Mutating an antibody against a bacterial DUF4398 domain-containing protein

We start with an antibody Fv, a pair of heavy-chain and light-chain variable domains, sitting against the helices of a bacterial DUF4398 domain-containing protein. Both the structures and the binding changes come from a computer model's assessment of each interface, not from measurement.

Here is the target: MDRLVALAVVAVSLGACGGMSREAARREVQQLTVLYQENRPKFVVQKQEMIQAKSCERATALRAAADELVKEAAMSPSKDDTLTLVQMELNQAAKECRAK

And here is the starting antibody: VH: QVQLQQSGPELEKPGASVKISCKASGYTFTGYLTNWVKQSHGKSLEWIGLIFPRYSYISYNQKFRGKATLTVDKSSSTAYMDLLSLTSEDSAVYFCARGKVRPNNFDYWGSGTPVTVSS VL: DIELTQSPAIMSASPGEKVTMTCSASSSVSPIHWYQQKSGTSPKRWIYDTSKLASGVPGRFSGSGSGNSYSLTISSVEAEDDATYYCQQDLLGLSTFGSGTKVEIK

Folding the sequences together gives this model.
Amino acid sequence: MDRLVALAVVAVSLGACGGMSREAARREVQQLTVLYQENRPKFVVQKQEMIQAKSCERATALRAAADELVKEAAMSPSKDDTLTLVQMELNQAAKECRAK
Amino acid sequence: QVQLQQSGPELEKPGASVKISCKASGYTFTGYLTNWVKQSHGKSLEWIGLIFPRYSYISYNQKFRGKATLTVDKSSSTAYMDLLSLTSEDSAVYFCARGKVRPNNFDYWGSGTPVTVSS
Amino acid sequence: DIELTQSPAIMSASPGEKVTMTCSASSSVSPIHWYQQKSGTSPKRWIYDTSKLASGVPGRFSGSGSGNSYSLTISSVEAEDDATYYCQQDLLGLSTFGSGTKVEIK
């Protein structure tokens, strides 16, 4: 039984809440995965913004969401490496943000 | 048949730079990671970094940031590593090795490029 | 950064003995891979994904473990097993090698 919900690629709004929801982070990772394949320079800009941000909360939340999505993809026989590469990029961003 | 052909031994002076090549054949170069590994005489293996040519993704061991620079030439299926500002501590054998994005275990290795930095 | 500690650093064994070497990680990793290197040669992939033997590796070799602790066992060593064995982890695009276990066959 497939529980795939059709996910609209929607830009995550800059909300007034103090943190990024799990659901919003997962959507943004999916958007970043598309961006990674289709517009790498723009992905690089967003990665740098995460590294240079005052708070590392966004990089941390996106890395955690990517971990979940990679685990879910591993339970399905997918051969697309792009999500794994985005996970690796987000891990770099989170680590570099914390080390500054 | 998968092969990684490395450039030959290098003898250099302190302060020089060297560029080591690793030419891939027998597989789709842009579909795999190329890893670089240092082995000082009689010592353990040190992972330097990797490059994924399709997206130019690069990851470095923090110890080698500023020392090593990884590049590729997709048209010749060749990976390169530049070692900068050589010192005697850079004297080692350097290997390239192929891996998949996940898991990145190194299924094929080059024969190694010895680099000797004279005092 | 994840550190891999191999133990023992050096061991001796006579042909026919069972040997076990360990690879301990500073944090949970999975999987671990193993390489055999003979003096003057390139390392060869030996065991991957913790327990799978690479092509051509004799059946006397086995790998096991989970979490922080992994091992390579040779059920009955032979002279050709004289080599150094390295473990490796590859979590999130960052690789680490262990310091190696040198096996000397008497």

Numbering runs sequentially along each chain, with no antibody scheme applied. In CDR-H2, heavy-chain F52, Y55 and Y57 gather around the target's L85. Y55 also reaches target Y36, Q37 and R40, while Y57 extends over target M88, E89 and Q92. In CDR-H3, heavy-chain V101 and R102 meet the target around T84, and in CDR-L3, light-chain L92 rests against target Q87 and N91. Framework salt bridges join heavy-chain R65 to target E96 and light-chain D1 to target K95. We compare each trial with the best design so far, which I call the baseline.

1. Heavy-chain Y55F leaves predicted binding about the same. Phenylalanine keeps the ring against target Y36, R40 and L85, but gives up the Q37 contact and a backbone hydrogen bond to R40. Neither those interactions nor the tyrosine hydroxyl seems essential, though with nothing gained, Y55 stays.

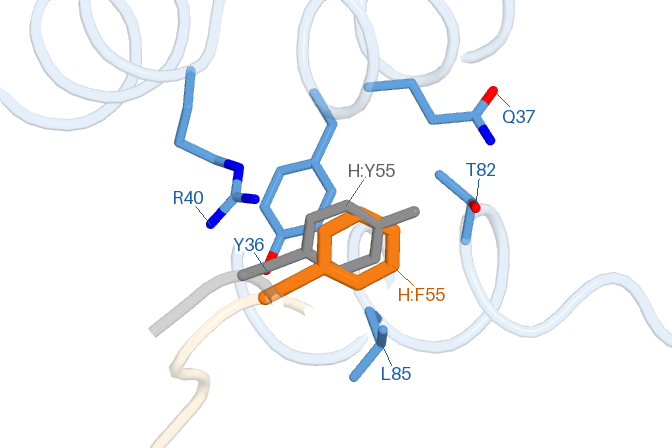
Heavy-chain Y55F, with the old side chain in gray, the new one in orange, and target Y36, R40 and L85 among the residues in blue. The close-ups each come from a single predicted structure, whose polar contacts are dashed; the description keeps to bonds found in a majority of the models.

2. Light-chain L94P is strongly disfavored by the calculation. The leucine only grazes target N91 and K95, and the variant cannot be placed reliably on the target. Proline restricts the backbone and removes an amide hydrogen, so the cost may lie in the shape of CDR-L3.

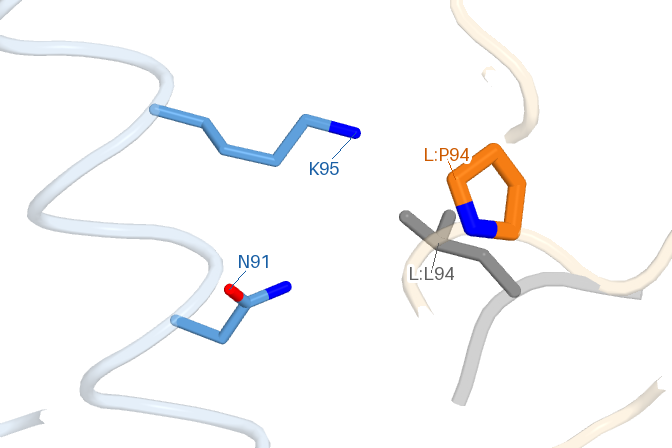
Light-chain L94P, overlaid on the baseline pose near target N91 and K95.

3. Heavy-chain Y57D+R102N is a far poorer predicted binder. Y57 covers target L85, M88, E89 and Q92, and R102 leans on target T84. Replacing a broad ring with a short acid near E89 could lose packing and add repulsion. However, the variant's position is uncertain, and we cannot separate the two mutations.

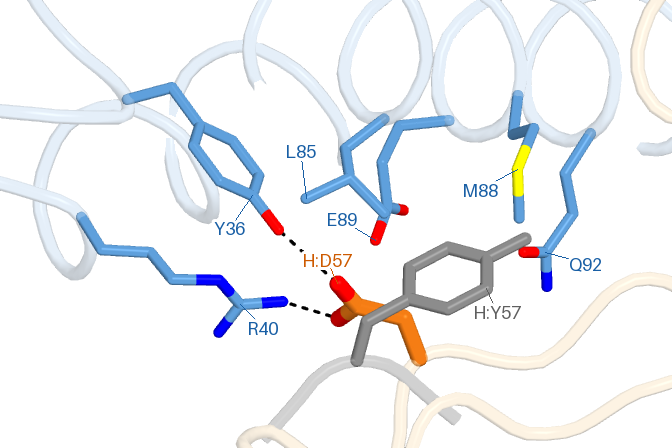
Heavy-chain Y57D beside target L85, M88, E89 and Q92.

4. Light-chain L92H is predicted to impair binding severely. Where leucine lies against target Q87 and N91, histidine contacts target D67 instead, and heavy-chain Y57 also loses its packing against target Q92. Reaching D67 apparently does not make up for leaving the original patch.

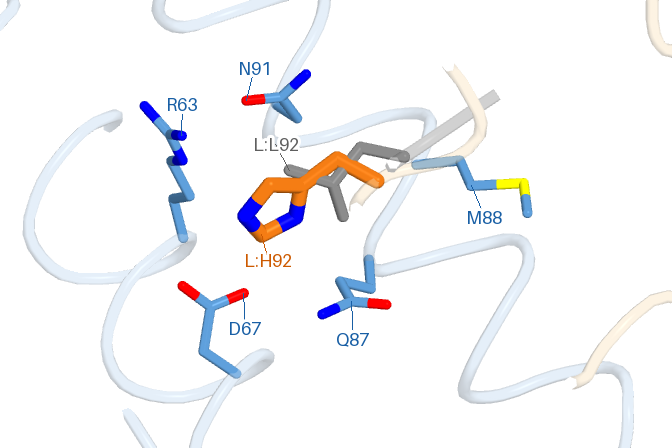
Light-chain L92H with target R63, D67, Q87 and N91.

5. Heavy-chain Y57H + light-chain G93N is expected to be a much weaker binder. Histidine keeps target M88 and E89 and hydrogen-bonds to the latter, but lets go of L85 and Q92. The asparagine settles against target M88. Elsewhere, heavy-chain R102 leaves target T84, and light-chain L92 trades target N91 for D67 and V70. This looks like a shifted interface, and either mutation could be responsible.

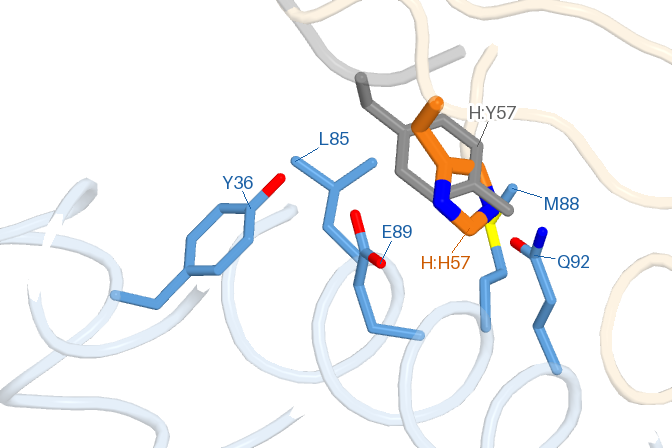
Heavy-chain Y57H alongside target L85, M88, E89 and Q92.

6. Light-chain L92F is a poorer predicted binder. The ring retains target Q87 and N91, adds R63 and D67, and comes with a backbone hydrogen bond to N91. Those gains do not explain the result. One possibility is that phenylalanine covers charged groups without offering them a polar partner.

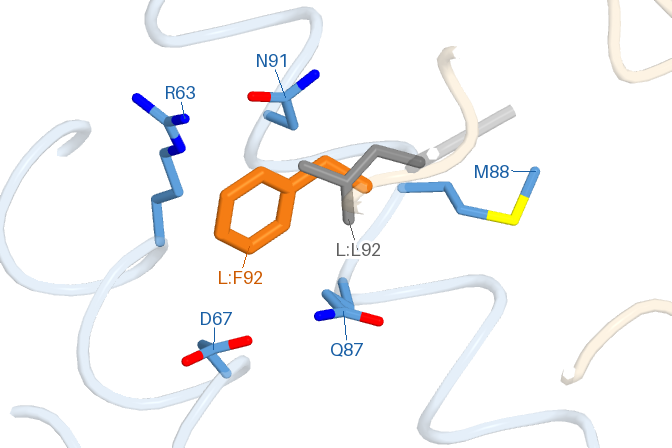
Light-chain L92F among target R63, D67, Q87 and N91.

7. The calculation strongly disfavors light-chain G93Y. Glycine just brushes target M88, and no dependable arrangement emerges with tyrosine. A large ring may not fit here, or the loop may need backbone angles that glycine adopts more easily.

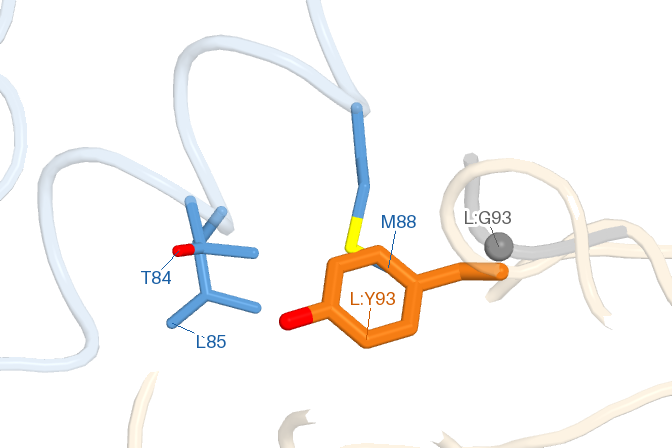
Light-chain G93Y, superimposed on the baseline pose by target T84, L85 and M88.

8. Heavy-chain Y55H+S59N is predicted to impair binding greatly. In the baseline, Y55 spans target Y36, Q37, R40 and L85, while S59 makes only glancing contact with target Q92. A smaller, more polar ring may suit Y36 and L85 less well, but the new contacts are uncertain and S59N may contribute.

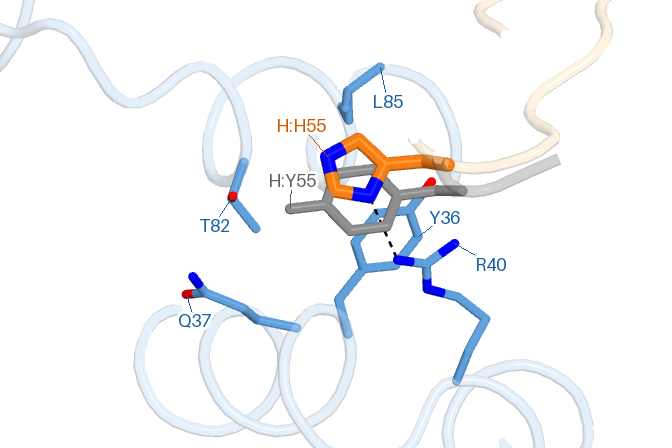
Heavy-chain Y55H near target Y36, Q37, R40 and L85.

9. With heavy-chain I58L+V101Y, we expect a much weaker binder. The backbone of I58 hydrogen-bonds to target Q92, and V101 nestles among target D81, T84 and L85. The model cannot settle on a placement for the variant. Tyrosine may crowd the valine's site, or leucine may disturb CDR-H2.

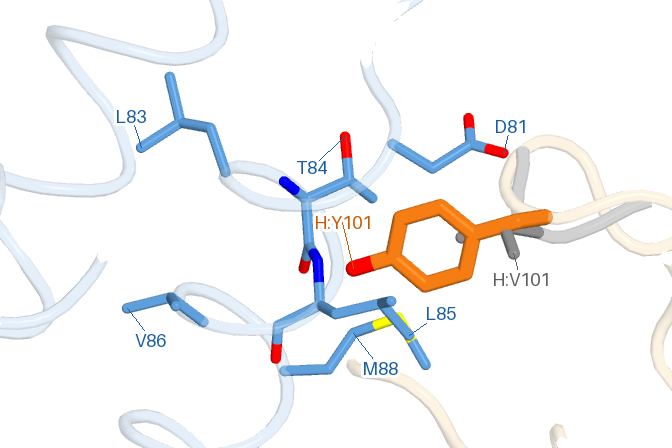
Heavy-chain V101Y, laid over the baseline pose at target D81, T84 and L85.

10. Heavy-chain F52H is predicted to improve binding. Both rings rest against target L85, so the contacts offer no explanation. Perhaps the smaller, more polar histidine fits its surroundings better while preserving that packing. H52 joins the baseline.

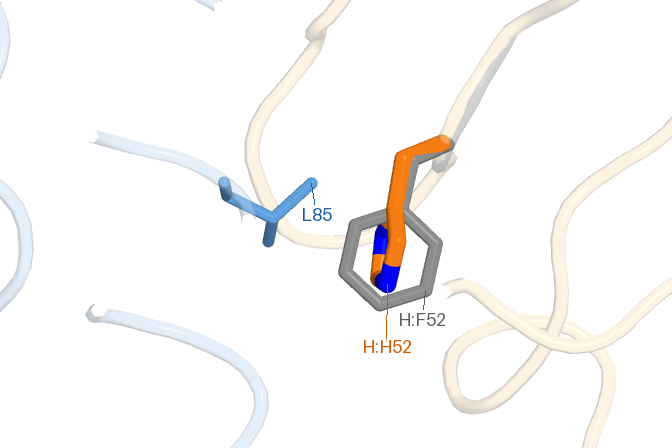
Heavy-chain F52H next to target L85.

11. Heavy-chain Y55D is a far poorer predicted binder. Tyrosine now contacts target Y36, R40 and L85, whereas aspartate packs only against Y36, with a backbone hydrogen bond to R40. Heavy-chain Y57 also loses its hydrogen bond to target Q92. You might expect an acid to pair with R40, but no salt bridge appears, and the lost hydrophobic surface probably matters more.

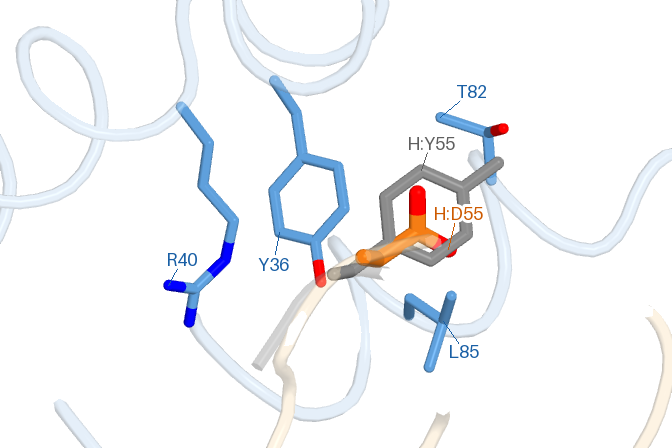
Heavy-chain Y55D with target Y36, R40, T82 and L85.

12. Heavy-chain Y57F is favored by the calculation. The ring still covers target L85, M88, E89 and Q92, although the hydrogen bond to Q92 goes with the hydroxyl. A polar group must shed water to enter an interface, and this bond may not repay that cost. We carry F57 forward with H52.

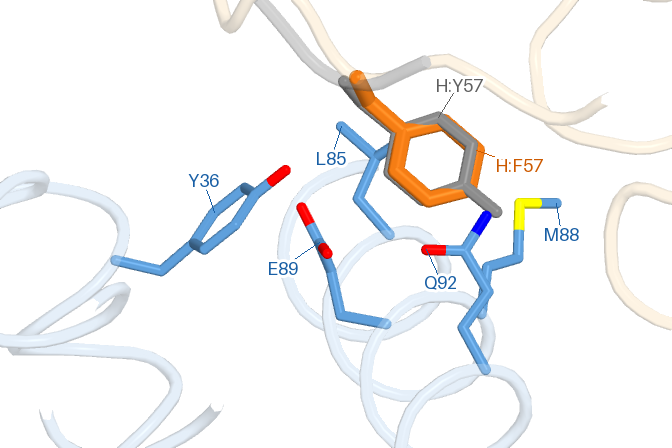
Heavy-chain Y57F beside target L85, M88, E89 and Q92.

13. Heavy-chain R102Q + light-chain G93R is expected to bind much more weakly. R102 normally meets target T84, while G93 sits at the edge of target M88. We have no trustworthy structure for the variant. Crowding at light-chain position 93 would agree with trial 7, but losing the heavy-chain arginine could matter too.

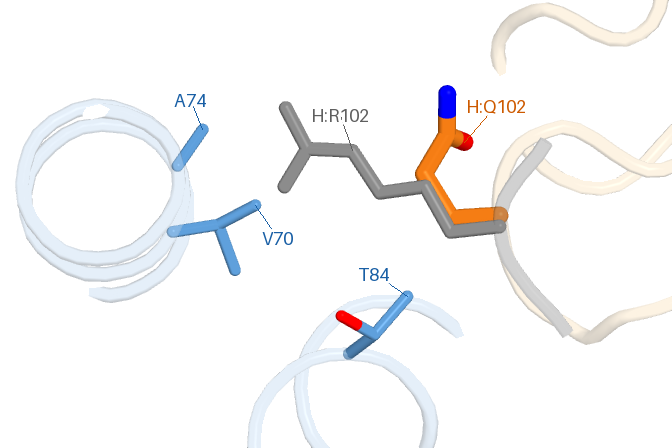
Heavy-chain R102Q, overlaid on the baseline pose near target V70, A74 and T84.

14. Heavy-chain S56G + light-chain L92Y is a better predicted binder. Tyrosine keeps target Q87 and N91, extends to R63 and D67, and hydrogen-bonds to D67. Glycine skims target R40, where serine has no consistent contact, and the salt bridge from light-chain D1 to target K95 reappears. The hydroxyl may supply the polar partner that phenylalanine lacks in trial 6, although neither mutation is tested alone. Both enter the baseline.

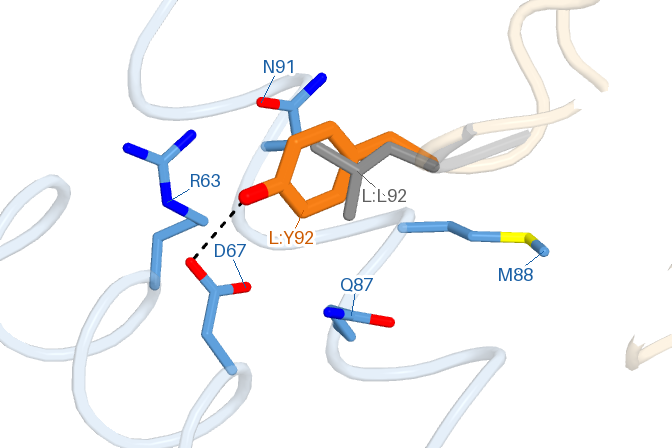
Light-chain L92Y among target R63, D67, Q87 and N91.

15. Heavy-chain Y55I+G56E is disfavored by the calculation. Y55 now lies against target Y36, T82 and L85, with a backbone hydrogen bond to R40. Isoleucine contacts Y36, R40 and L85 but loses T82 and that bond. Glutamate finds no steady partner, and heavy-chain F57 slips off target L85. Looser packing around L85 is a plausible cause, arising from either mutation.

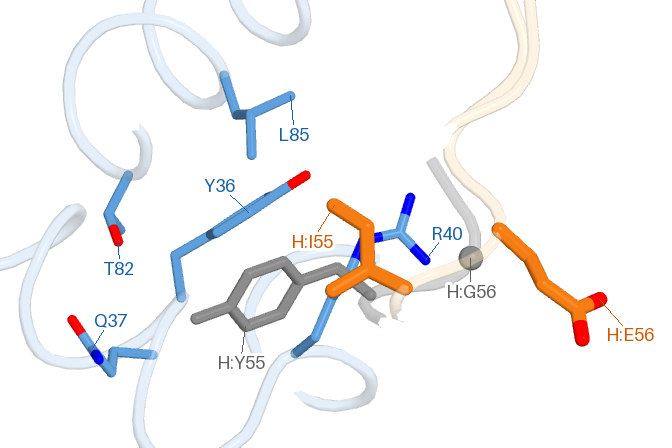
Heavy-chain Y55I+G56E with target Y36, R40, T82 and L85.

16. Heavy-chain F57L + light-chain G93Y is predicted to impair binding sharply. The pair removes the ring lying over target L85, M88, E89 and Q92 and puts bulk where glycine approaches M88. The resulting contacts cannot be read with confidence. Since G93Y alone is strongly disfavored in trial 7, we learn little about F57L itself.

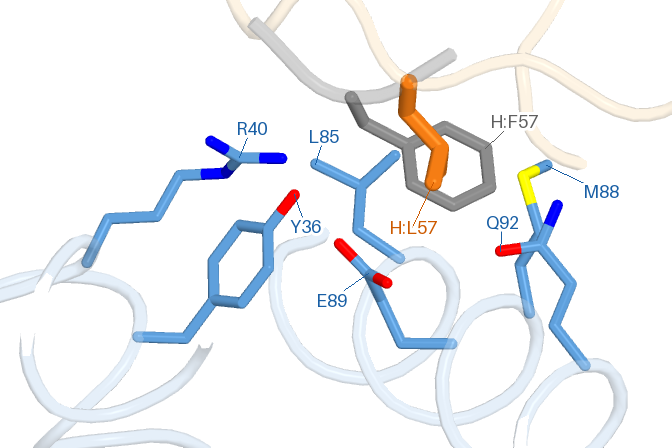
Heavy-chain F57L alongside target L85, M88, E89 and Q92.

17. Heavy-chain G56L makes essentially no difference to predicted binding. Leucine, like glycine, has only marginal contact with target R40. The position evidently has room for a larger side chain, so glycine's flexibility does not seem essential. The baseline keeps G56.

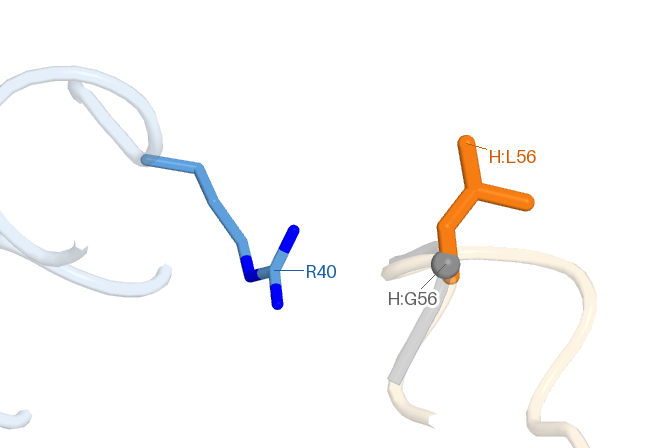
Heavy-chain G56L next to target R40.

18. Heavy-chain Y55L is expected to be a weaker binder. Leucine preserves the contacts with target Y36 and L85 and the backbone hydrogen bond to R40, but no longer reaches T82. Heavy-chain G56 gains its own backbone bond to R40, apparently without making up the difference. Together with trial 1, this suggests that a broad, flat ring fits better than a branched side chain. Y55 stays.

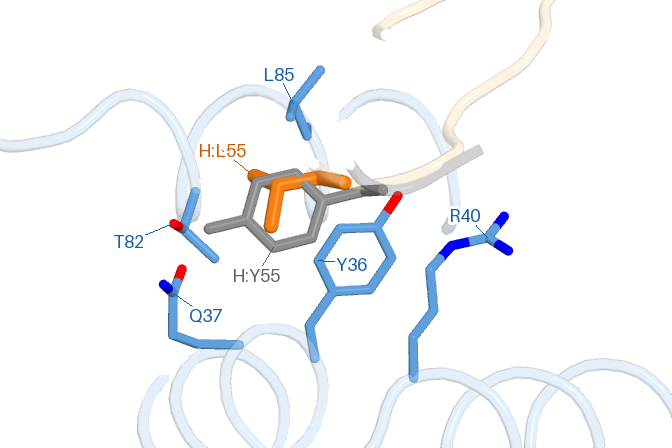
Heavy-chain Y55L near target Y36, R40, T82 and L85.

The best design overall is therefore the one from trial 14, carrying heavy-chain F52H+S56G+Y57F and light-chain L92Y. It is a far better predicted binder than our starting antibody, and its interface is modelled with confidence.

Here is its sequence: VH: QVQLQQSGPELEKPGASVKISCKASGYTFTGYLTNWVKQSHGKSLEWIGLIHPRYGFISYNQKFRGKATLTVDKSSSTAYMDLLSLTSEDSAVYFCARGKVRPNNFDYWGSGTPVTVSS VL: DIELTQSPAIMSASPGEKVTMTCSASSSVSPIHWYQQKSGTSPKRWIYDTSKLASGVPGRFSGSGSGNSYSLTISSVEAEDDATYYCQQDLYGLSTFGSGTKVEIK

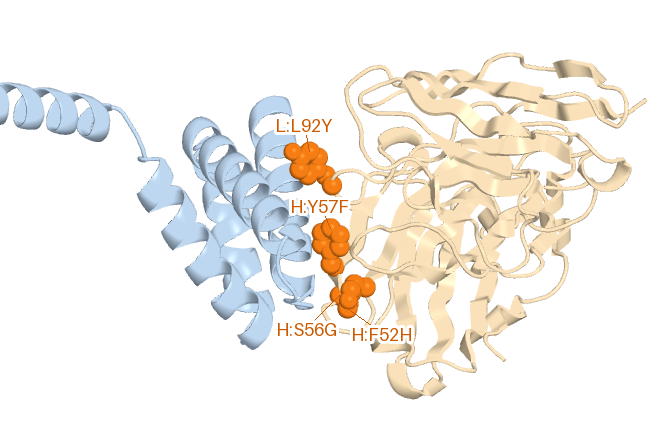
The whole final complex, with the target in pale blue, the antibody in pale orange, and side chains that differ from the start as orange spheres.

So what does this target want from a binder? The predictions favor a cluster of rings around target L85. At heavy-chain position 52, histidine is preferred to phenylalanine. Heavy-chain position 55 does best with tyrosine or phenylalanine, spanning target Y36 and L85, and heavy-chain position 57 with phenylalanine, lying along the helix from target L85 to Q92. The compact heavy-chain V101 completes the packing around L85.

At the charged patch formed by target R63 and D67, the favored design has tyrosine at light-chain position 92, offering a hydrogen bond while still covering target Q87 and N91. Remember that this gain comes together with S56G at the fairly tolerant heavy-chain position 56. Supporting contacts run from the heavy-chain I58 backbone to target Q92, from heavy-chain R102 to target V70, A74 and T84, and from light-chain D1 and L94 to target K95.

The predictions argue against aspartate or leucine at heavy-chain position 55 and, in the light chain, against histidine or phenylalanine at 92, tyrosine at 93 and proline at 94. Every variant that replaces light-chain G93 or puts a smaller residue than phenylalanine at heavy-chain position 57 fares much worse, though most carry a second mutation. Extra contacts alone are a poor guide: the calculation favors keeping the rings against the helices and leaving the G93–L94 stretch of CDR-L3 as it is.